# An antibody Fv against a Desulfoluna Ner-family domain

The site on this target, a Ner winged helix-turn-helix DNA-binding domain-containing protein from Desulfoluna, posed a problem of mixed chemistry. Lysines, arginines and acidic side chains lay beside small nonpolar patches and exposed backbone, so a binder had to cover hydrophobic surface without stranding charges or hydrogen-bonding groups. All structures and binding effects described here were computed and would need experiments to confirm them.

Target sequence: MTKTSMTKDEIKKDLRAIGLRPIDLAIKAEVSRSMVSHVMAGRYPGSPVRGVIADALKKEPSDIWPPKC

Starting Fv: VH: QVQLQQSAAELARPGASVKMSCKASGYDFSLYNMHWIKQRPGQGLEWIGYIFPGDGDTEYNQKFRDKTTLTADKSSSTAYMQLSSLTSEDSAVYYCARAEIGSGVLKYWGQGTLVTVSA VL: QAVVTQESALTTSPGETVTLTCRSSTGAVTESNFANWVQEKPDHLFTGLIGGTSTRVPGVPARFSGSLIGDKAALTITGAQTEDEAIYFCALIHNYRWVFGGGTKLTVL

Predicted structure:
Amino acid sequence: MTKTSMTKDEIKKDLRAIGLRPIDLAIKAEVSRSMVSHVMAGRYPGSPVRGVIADALKKEPSDIWPPKC
Amino acid sequence: QVQLQQSAAELARPGASVKMSCKASGYDFSLYNMHWIKQRPGQGLEWIGYIFPGDGDTEYNQKFRDKTTLTADKSSSTAYMQLSSLTSEDSAVYYCARAEIGSGVLKYWGQGTLVTVSA
Amino acid sequence: QAVVTQESALTTSPGETVTLTCRSSTGAVTESNFANWVQEKPDHLFTGLIGGTSTRVPGVPARFSGSLIGDKAALTITGAQTEDEAIYFCALIHNYRWVFGGGTKLTVL
């Protein structure tokens, strides 16, 4: 069964569970909050912001955004 | 110096509600999750939930979602937990604890508030 | 419904190395579970020891270390002391929510 991508809300909740907010990631990645929001929503799959989110959650990017088959 | 001072023990009857407090000092209250944890006598720990006082956002253990309400007052640096529709299963010591950012470690704990529910 | 399981009791001696484990019913424990270790001493004295699997709280003695061993999170006490006699709880994140284990009573004789 193919795993679906985490939703934006699920990503935000996982970050909050360890005390992080989207703005904290925006600061770290040196991008706007709206760019972080877009990437959490699954937009811009080539963005390095995906790596920043994955590192914060201690997940592989493919655990958050699985490739489609 | 970080301190979490919890309110005094509560004695309540079944069906009542209680609201306890956790007053924080020595840090910026608005920046750290405040967790609430239940310990029944002779039992382990149960995570109830947390509140982020900066925006009031909460997350609950599903077991406690209909039992508990977490709030925070930034002006007094105080977190609150209300327990509703009390039963004997709610008799426990309740702790607040501050989580560290990025690791989630529960570094600082309050001294606990004992709730006793008896007929 | 995730269940977090710990040994109910362990006995060690001063100077020995002891390892406490923390298992999840949902699968292997990984860094993304942010394993948290808390010590309870008599009269409900709780102290956070380790979070994020291995990050030691400042002031916690260096004999306490956290790791992943196989499919479990682990707390290792290298050179246990009599004052380490306590109950040790682990907690893991599952689906943005924390779950505590049942706790391990460590006896140091």

HC and LC mark the binder's heavy and light chains, each numbered sequentially, and unprefixed residues belong to the target. Initially, HC CDR-H2 surrounded R16, CDR-H3 met I18 and L20, LC CDR-L1 reached L57 to K59, and CDR-L3 lay along K13 to A17. Each trial made one substitution in the parent sequence, meaning the best design up to that point.

## CDR-H3 and the helix bearing K13

All told, the HC S103→M variant of trial 1 was predicted to bind the target far more weakly. The serine in CDR-H3 had only grazed I18, and with methionine the complex could not be modelled reliably. A long nonpolar side chain may have been a poor fit here, although the contacts did not show why.

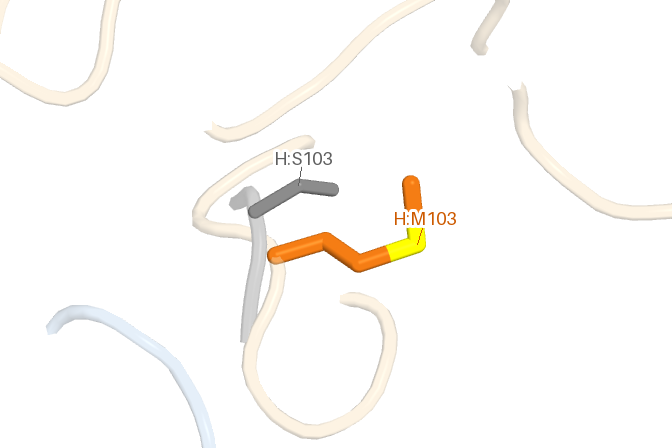
HC S103→M is shown with no target residue near enough to draw; close-ups color the old side chain gray, the new one orange and target residues blue. Each close-up shows one of several predicted models, with close polar atoms joined by dashes; the description keeps to bonds found in a majority of the models.

For LC Y96→V in trial 2, the prediction was about the same binding, so tyrosine stayed. This CDR-L3 tyrosine had rested against K13 and formed a backbone hydrogen bond to D14. Valine touched both residues without that bond, while LC S32 lost contact with K59. The aromatic ring itself therefore seemed dispensable.

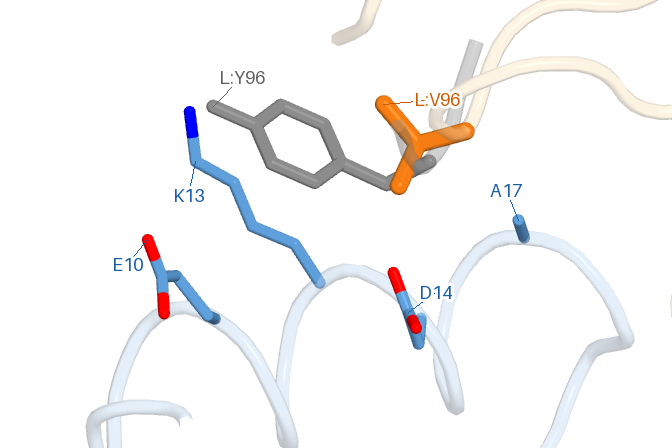
LC Y96→V is shown with target E10, K13, D14 and A17.

In silico, HC E59→D lowered affinity for the target in trial 3. The CDR-H2 glutamate had just reached K13, whereas aspartate held no lasting contact with the target. Because the charge was unchanged, the likely cause was reach: aspartate is one methylene shorter, leaving its carboxylate less able to approach the lysine.

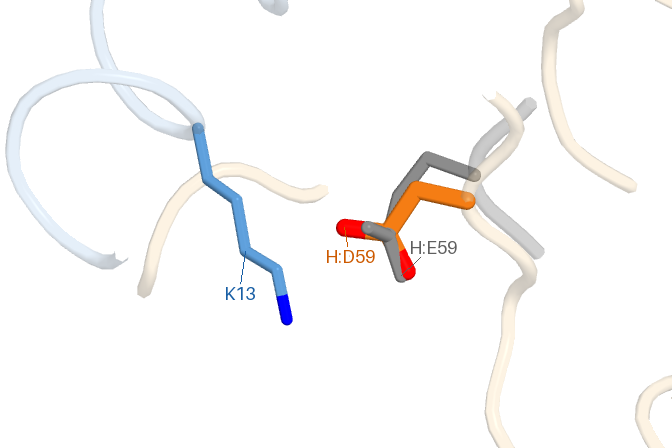
HC E59→D is shown with target K13.

## CDR-L1 and the surface around K58

In trial 4, the LC F34→E variant's modelled grip on the target was far looser than before. Phenylalanine had nestled against I18, L57 and K58, and the glutamate variant gave no dependable docking arrangement. Despite the nearby lysine, this patch was largely hydrocarbon, and a carboxylate would probably have shed water there with little compensation.

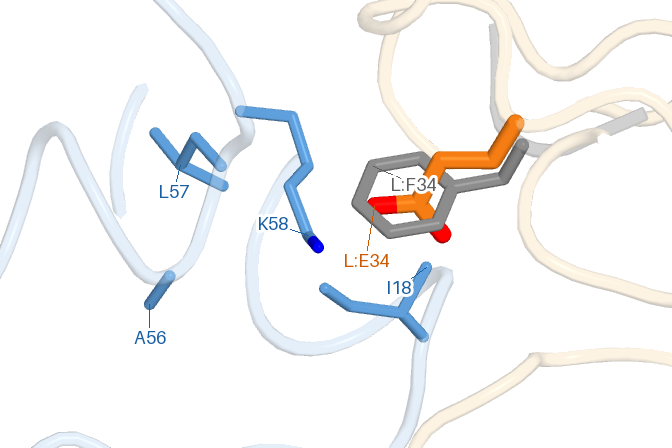
LC F34→E is shown on the earlier design's pose, with target I18, A56, L57 and K58.

LC S32→Y, applied in trial 5, yielded a looser predicted binder. Serine had lain against K58 and K59. Tyrosine kept those contacts and also reached D63, to which it formed a hydrogen bond. The contacts did not explain the decline, and the trial showed that a larger footprint need not make a better design.

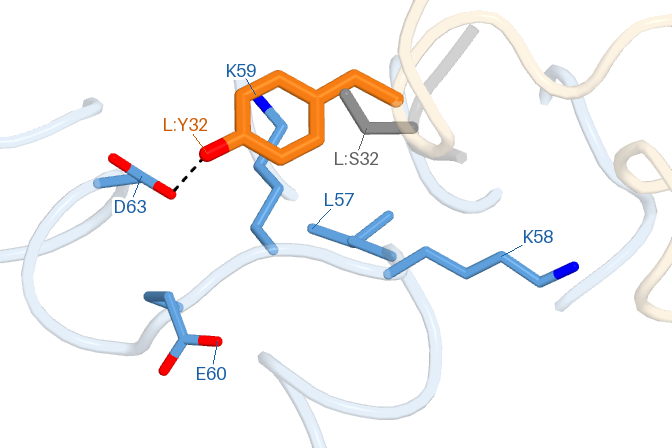
LC S32→Y is shown with target L57, K58, K59, E60 and D63.

## The charged face from E10 to R21

After HC D57→K in trial 6, the binder was expected to bind far more loosely. This CDR-H2 aspartate had formed a salt bridge with R16, as had its neighbor HC D55. With lysine, no trustworthy bound structure emerged. The reversal presumably both removed an attraction and placed a positive charge next to the arginine.

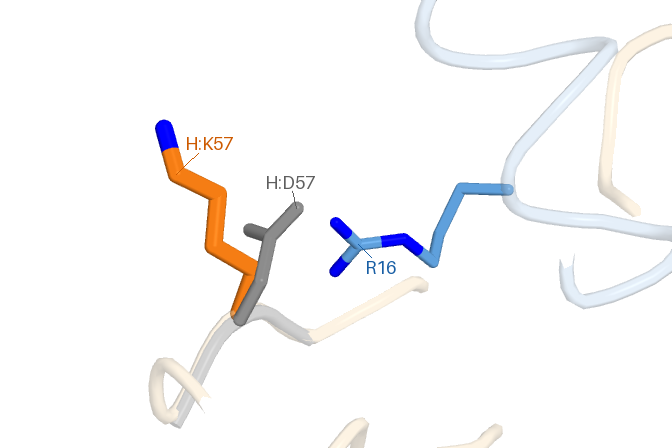
HC D57→K is shown on the earlier design's pose, with target R16.

Overall, the LC Y96→D variant of trial 7 was computed to bind far more weakly. Tyrosine had contacted K13 and D14, but the aspartate variant could not be placed on the target with any certainty. Since valine had been tolerated, loss of the ring was an unlikely explanation. Repulsion from the acidic D14 and E10 was more plausible.

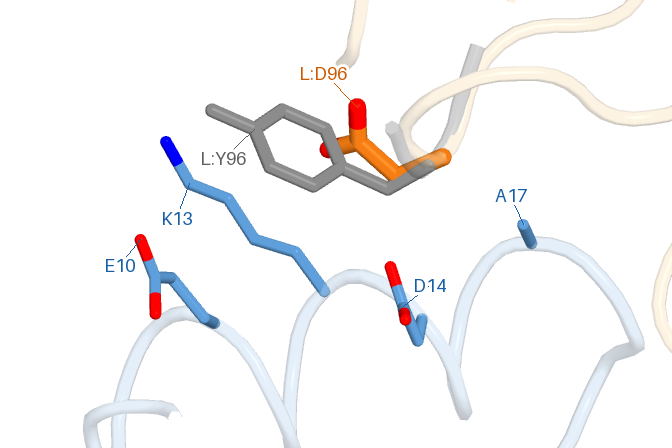
LC Y96→D is shown with target E10, K13, D14 and A17.

For HC F52→D in trial 8, the prediction was better binding, and the variant became the parent sequence. The CDR-H2 phenylalanine had leaned on R16 and R21, and aspartate formed salt bridges with both. HC D57 also settled against R16, and HC E59 gained a salt bridge to K13. Charge pairing apparently suited these arginines better than an aromatic surface did.

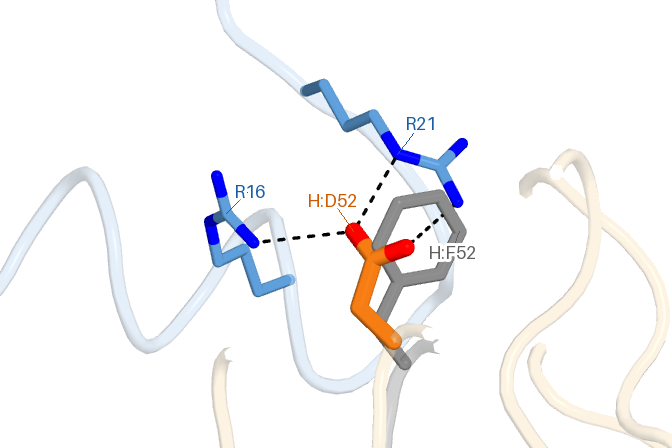
HC F52→D is shown with target R16 and R21.

In silico, LC N95→R raised affinity in trial 9, and it joined HC F52→D in the parent sequence. Asparagine and arginine alike only brushed D14 from CDR-L3, so direct contacts did not account for the gain. A long, positive side chain may have benefited from the negative charge around E10 and D14.

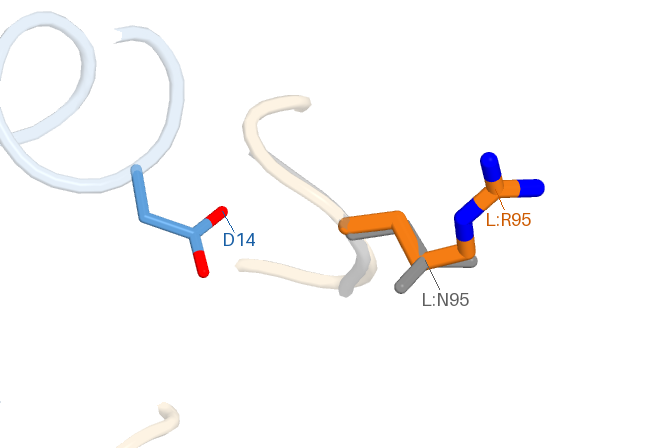
LC N95→R is shown with target D14.

In trial 10, the LC Y96→R variant's predicted grip was looser than that of the parent sequence. Arginine still lay against K13 and D14 but lacked tyrosine's backbone hydrogen bond to D14. Elsewhere, the HC L31 backbone gained a hydrogen bond to R21, and LC S32 let go of K59.

Valine had lost the same D14 bond without penalty, which pointed to charge instead. Flanked by K13 and D14, this position seemed to suit an uncharged side chain, since either charge would meet a like one.

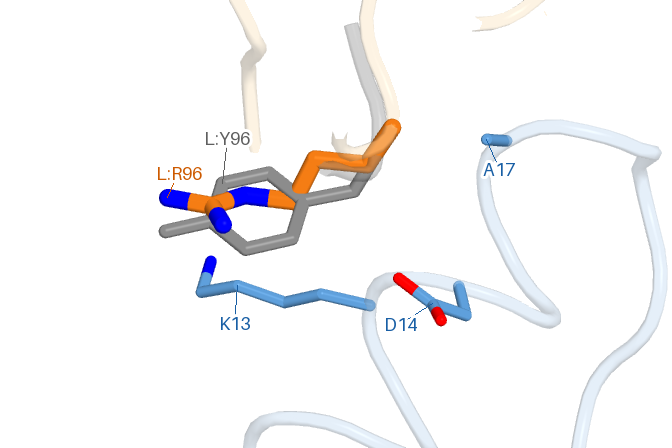
LC Y96→R is shown with target K13, D14 and A17.

HC E59→F, applied in trial 11, yielded a far looser binder in the prediction. Glutamate only skimmed K13 in this model of the parent sequence, though it had formed a salt bridge in trial 8. Phenylalanine pressed against K13, and LC Y96 gained contact and a hydrogen bond with E10, but HC Y50 lost its packing against A17. Together with the aspartate result, this suggested that the position needed both negative charge and glutamate's length.

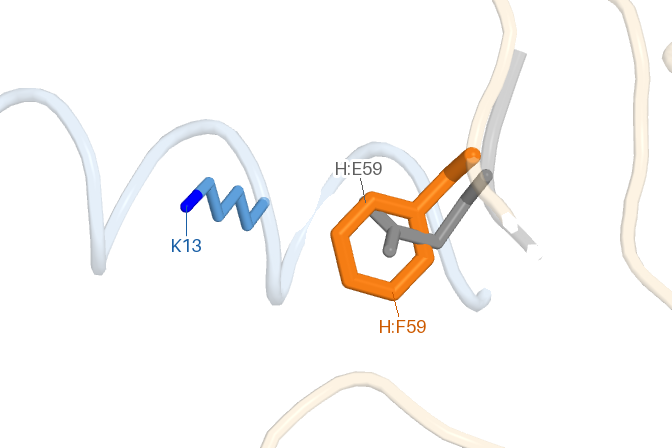
HC E59→F is shown with target K13.

## The rim of the site and the backbone near R16

After HC S103→D in trial 12, the binder was expected to bind more tightly, and the substitution was carried forward with HC F52→D and LC N95→R. Aspartate, like serine, made only glancing contact with I18, leaving the gain unexplained by contacts. Given the methionine result, a short polar side chain seemed preferable, perhaps helped by long-range attraction to a target rich in basic residues.

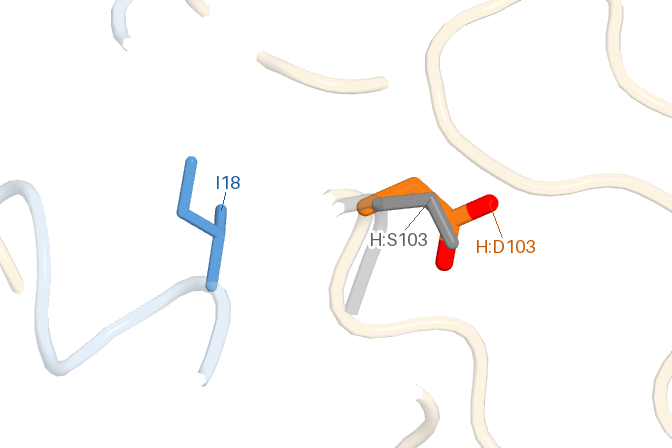
HC S103→D is shown with target I18.

On balance, the LC E31→K variant of trial 13 was predicted to bind about as well as the parent sequence, which kept glutamate. Both side chains rested against K58 from CDR-L1, and neither formed a salt bridge. Tolerance of a charge reversal suggested that the contact involved their hydrocarbon stems, with the charged tips left in solvent.

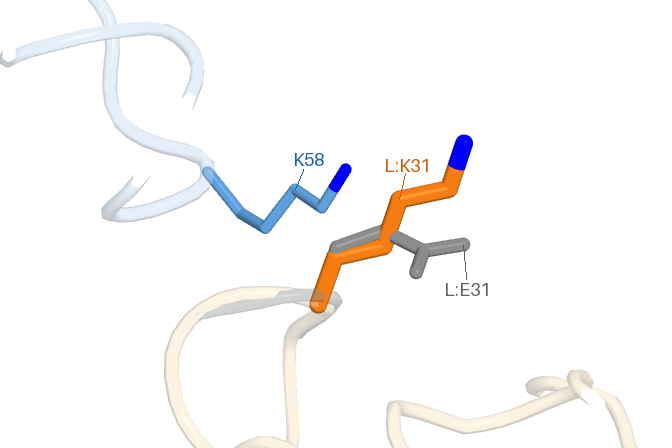
LC E31→K is shown with target K58.

For HC S30→T in trial 14, computed binding was about the same, and serine was retained. The CDR-H1 serine had made no persistent target contact, whereas the threonine variant formed a backbone hydrogen bond to R21. Such a peripheral bond may simply have replaced one to water, for little net benefit.

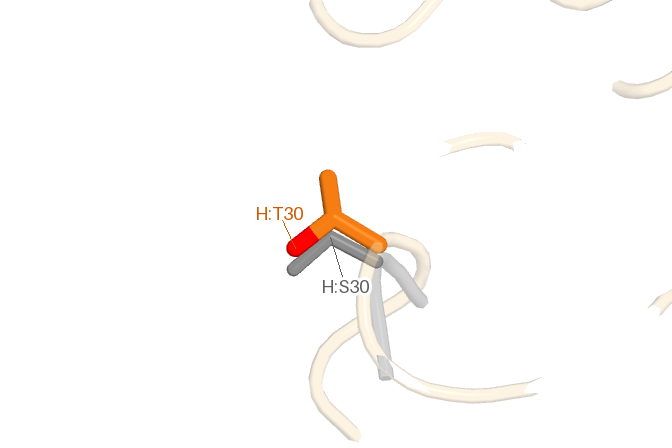
HC S30→T is shown with no target residue near enough to draw.

In silico, HC N33→R sharply lowered affinity in trial 15. The CDR-H1 asparagine had hydrogen-bonded to the backbone of R16, and the arginine variant produced no credible model of the complex. Arginine was probably too long for that close approach, and it brought positive charge toward R16 and R21.

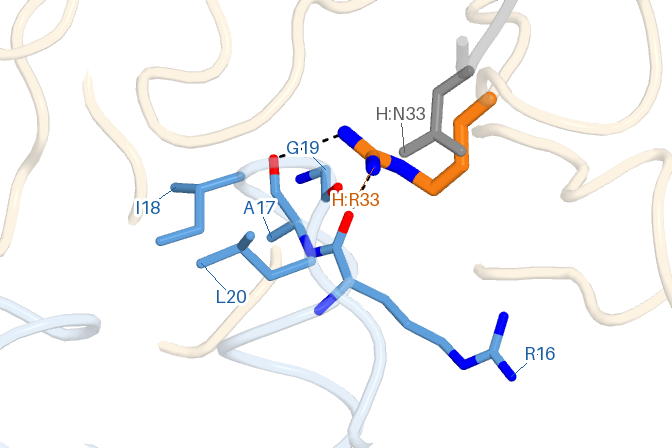
HC N33→R is shown with target R16, A17, I18, G19 and L20.

## The complete interface

The best design was that of trial 12, combining HC F52→D, HC S103→D and LC N95→R. It was predicted to bind far better than the starting Fv, and its interface was modelled with confidence. In that model, LC R95 formed a salt bridge with E10, offering a possible reason for its benefit that had not been visible in trial 9.

Final Fv: VH: QVQLQQSAAELARPGASVKMSCKASGYDFSLYNMHWIKQRPGQGLEWIGYIDPGDGDTEYNQKFRDKTTLTADKSSSTAYMQLSSLTSEDSAVYYCARAEIGDGVLKYWGQGTLVTVSA VL: QAVVTQESALTTSPGETVTLTCRSSTGAVTESNFANWVQEKPDHLFTGLIGGTSTRVPGVPARFSGSLIGDKAALTITGAQTEDEAIYFCALIHRYRWVFGGGTKLTVL

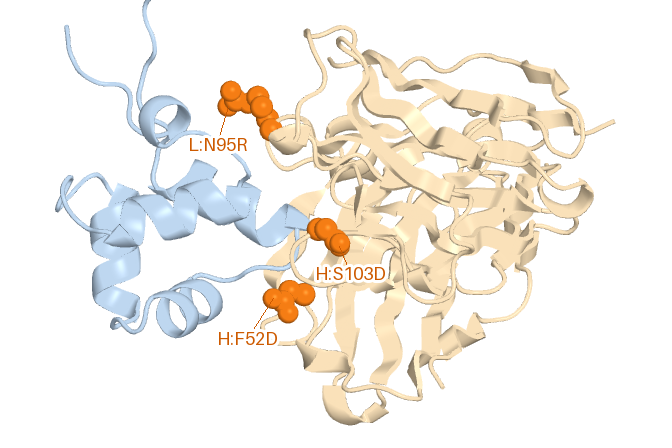
The whole final complex is shown with the target pale blue, the binder pale orange and side chains that differ from the start as orange spheres.

The predictions favored matching charge locally. R16 and R21 were served by aspartates at HC 52, 55 and 57, K13 by the longer glutamate at HC 59, and E10 by arginine at LC 95. Between opposite charges, LC 96 did best uncharged, as tyrosine or valine. Aspartate was preferred at HC 103 and serine over tyrosine at LC 32, while HC 30 and LC 31 tolerated the substitutions tried.

The models also favored a phenylalanine at LC 34 over I18 and L57, and a compact hydrogen-bonding asparagine at HC 33 against the R16 backbone. HC Y50, HC I101 and LC I93 supplied further packing, and HC G102 and LC W98 bonded to target backbone, though none of these was varied.

The predictions argued against positive charge facing R16, a carboxylate on the nonpolar patch, either charge at LC 96, methionine at HC 103, and a shortened or aromatic side chain at HC 59. Added contacts alone were not a dependable guide to better predicted binding.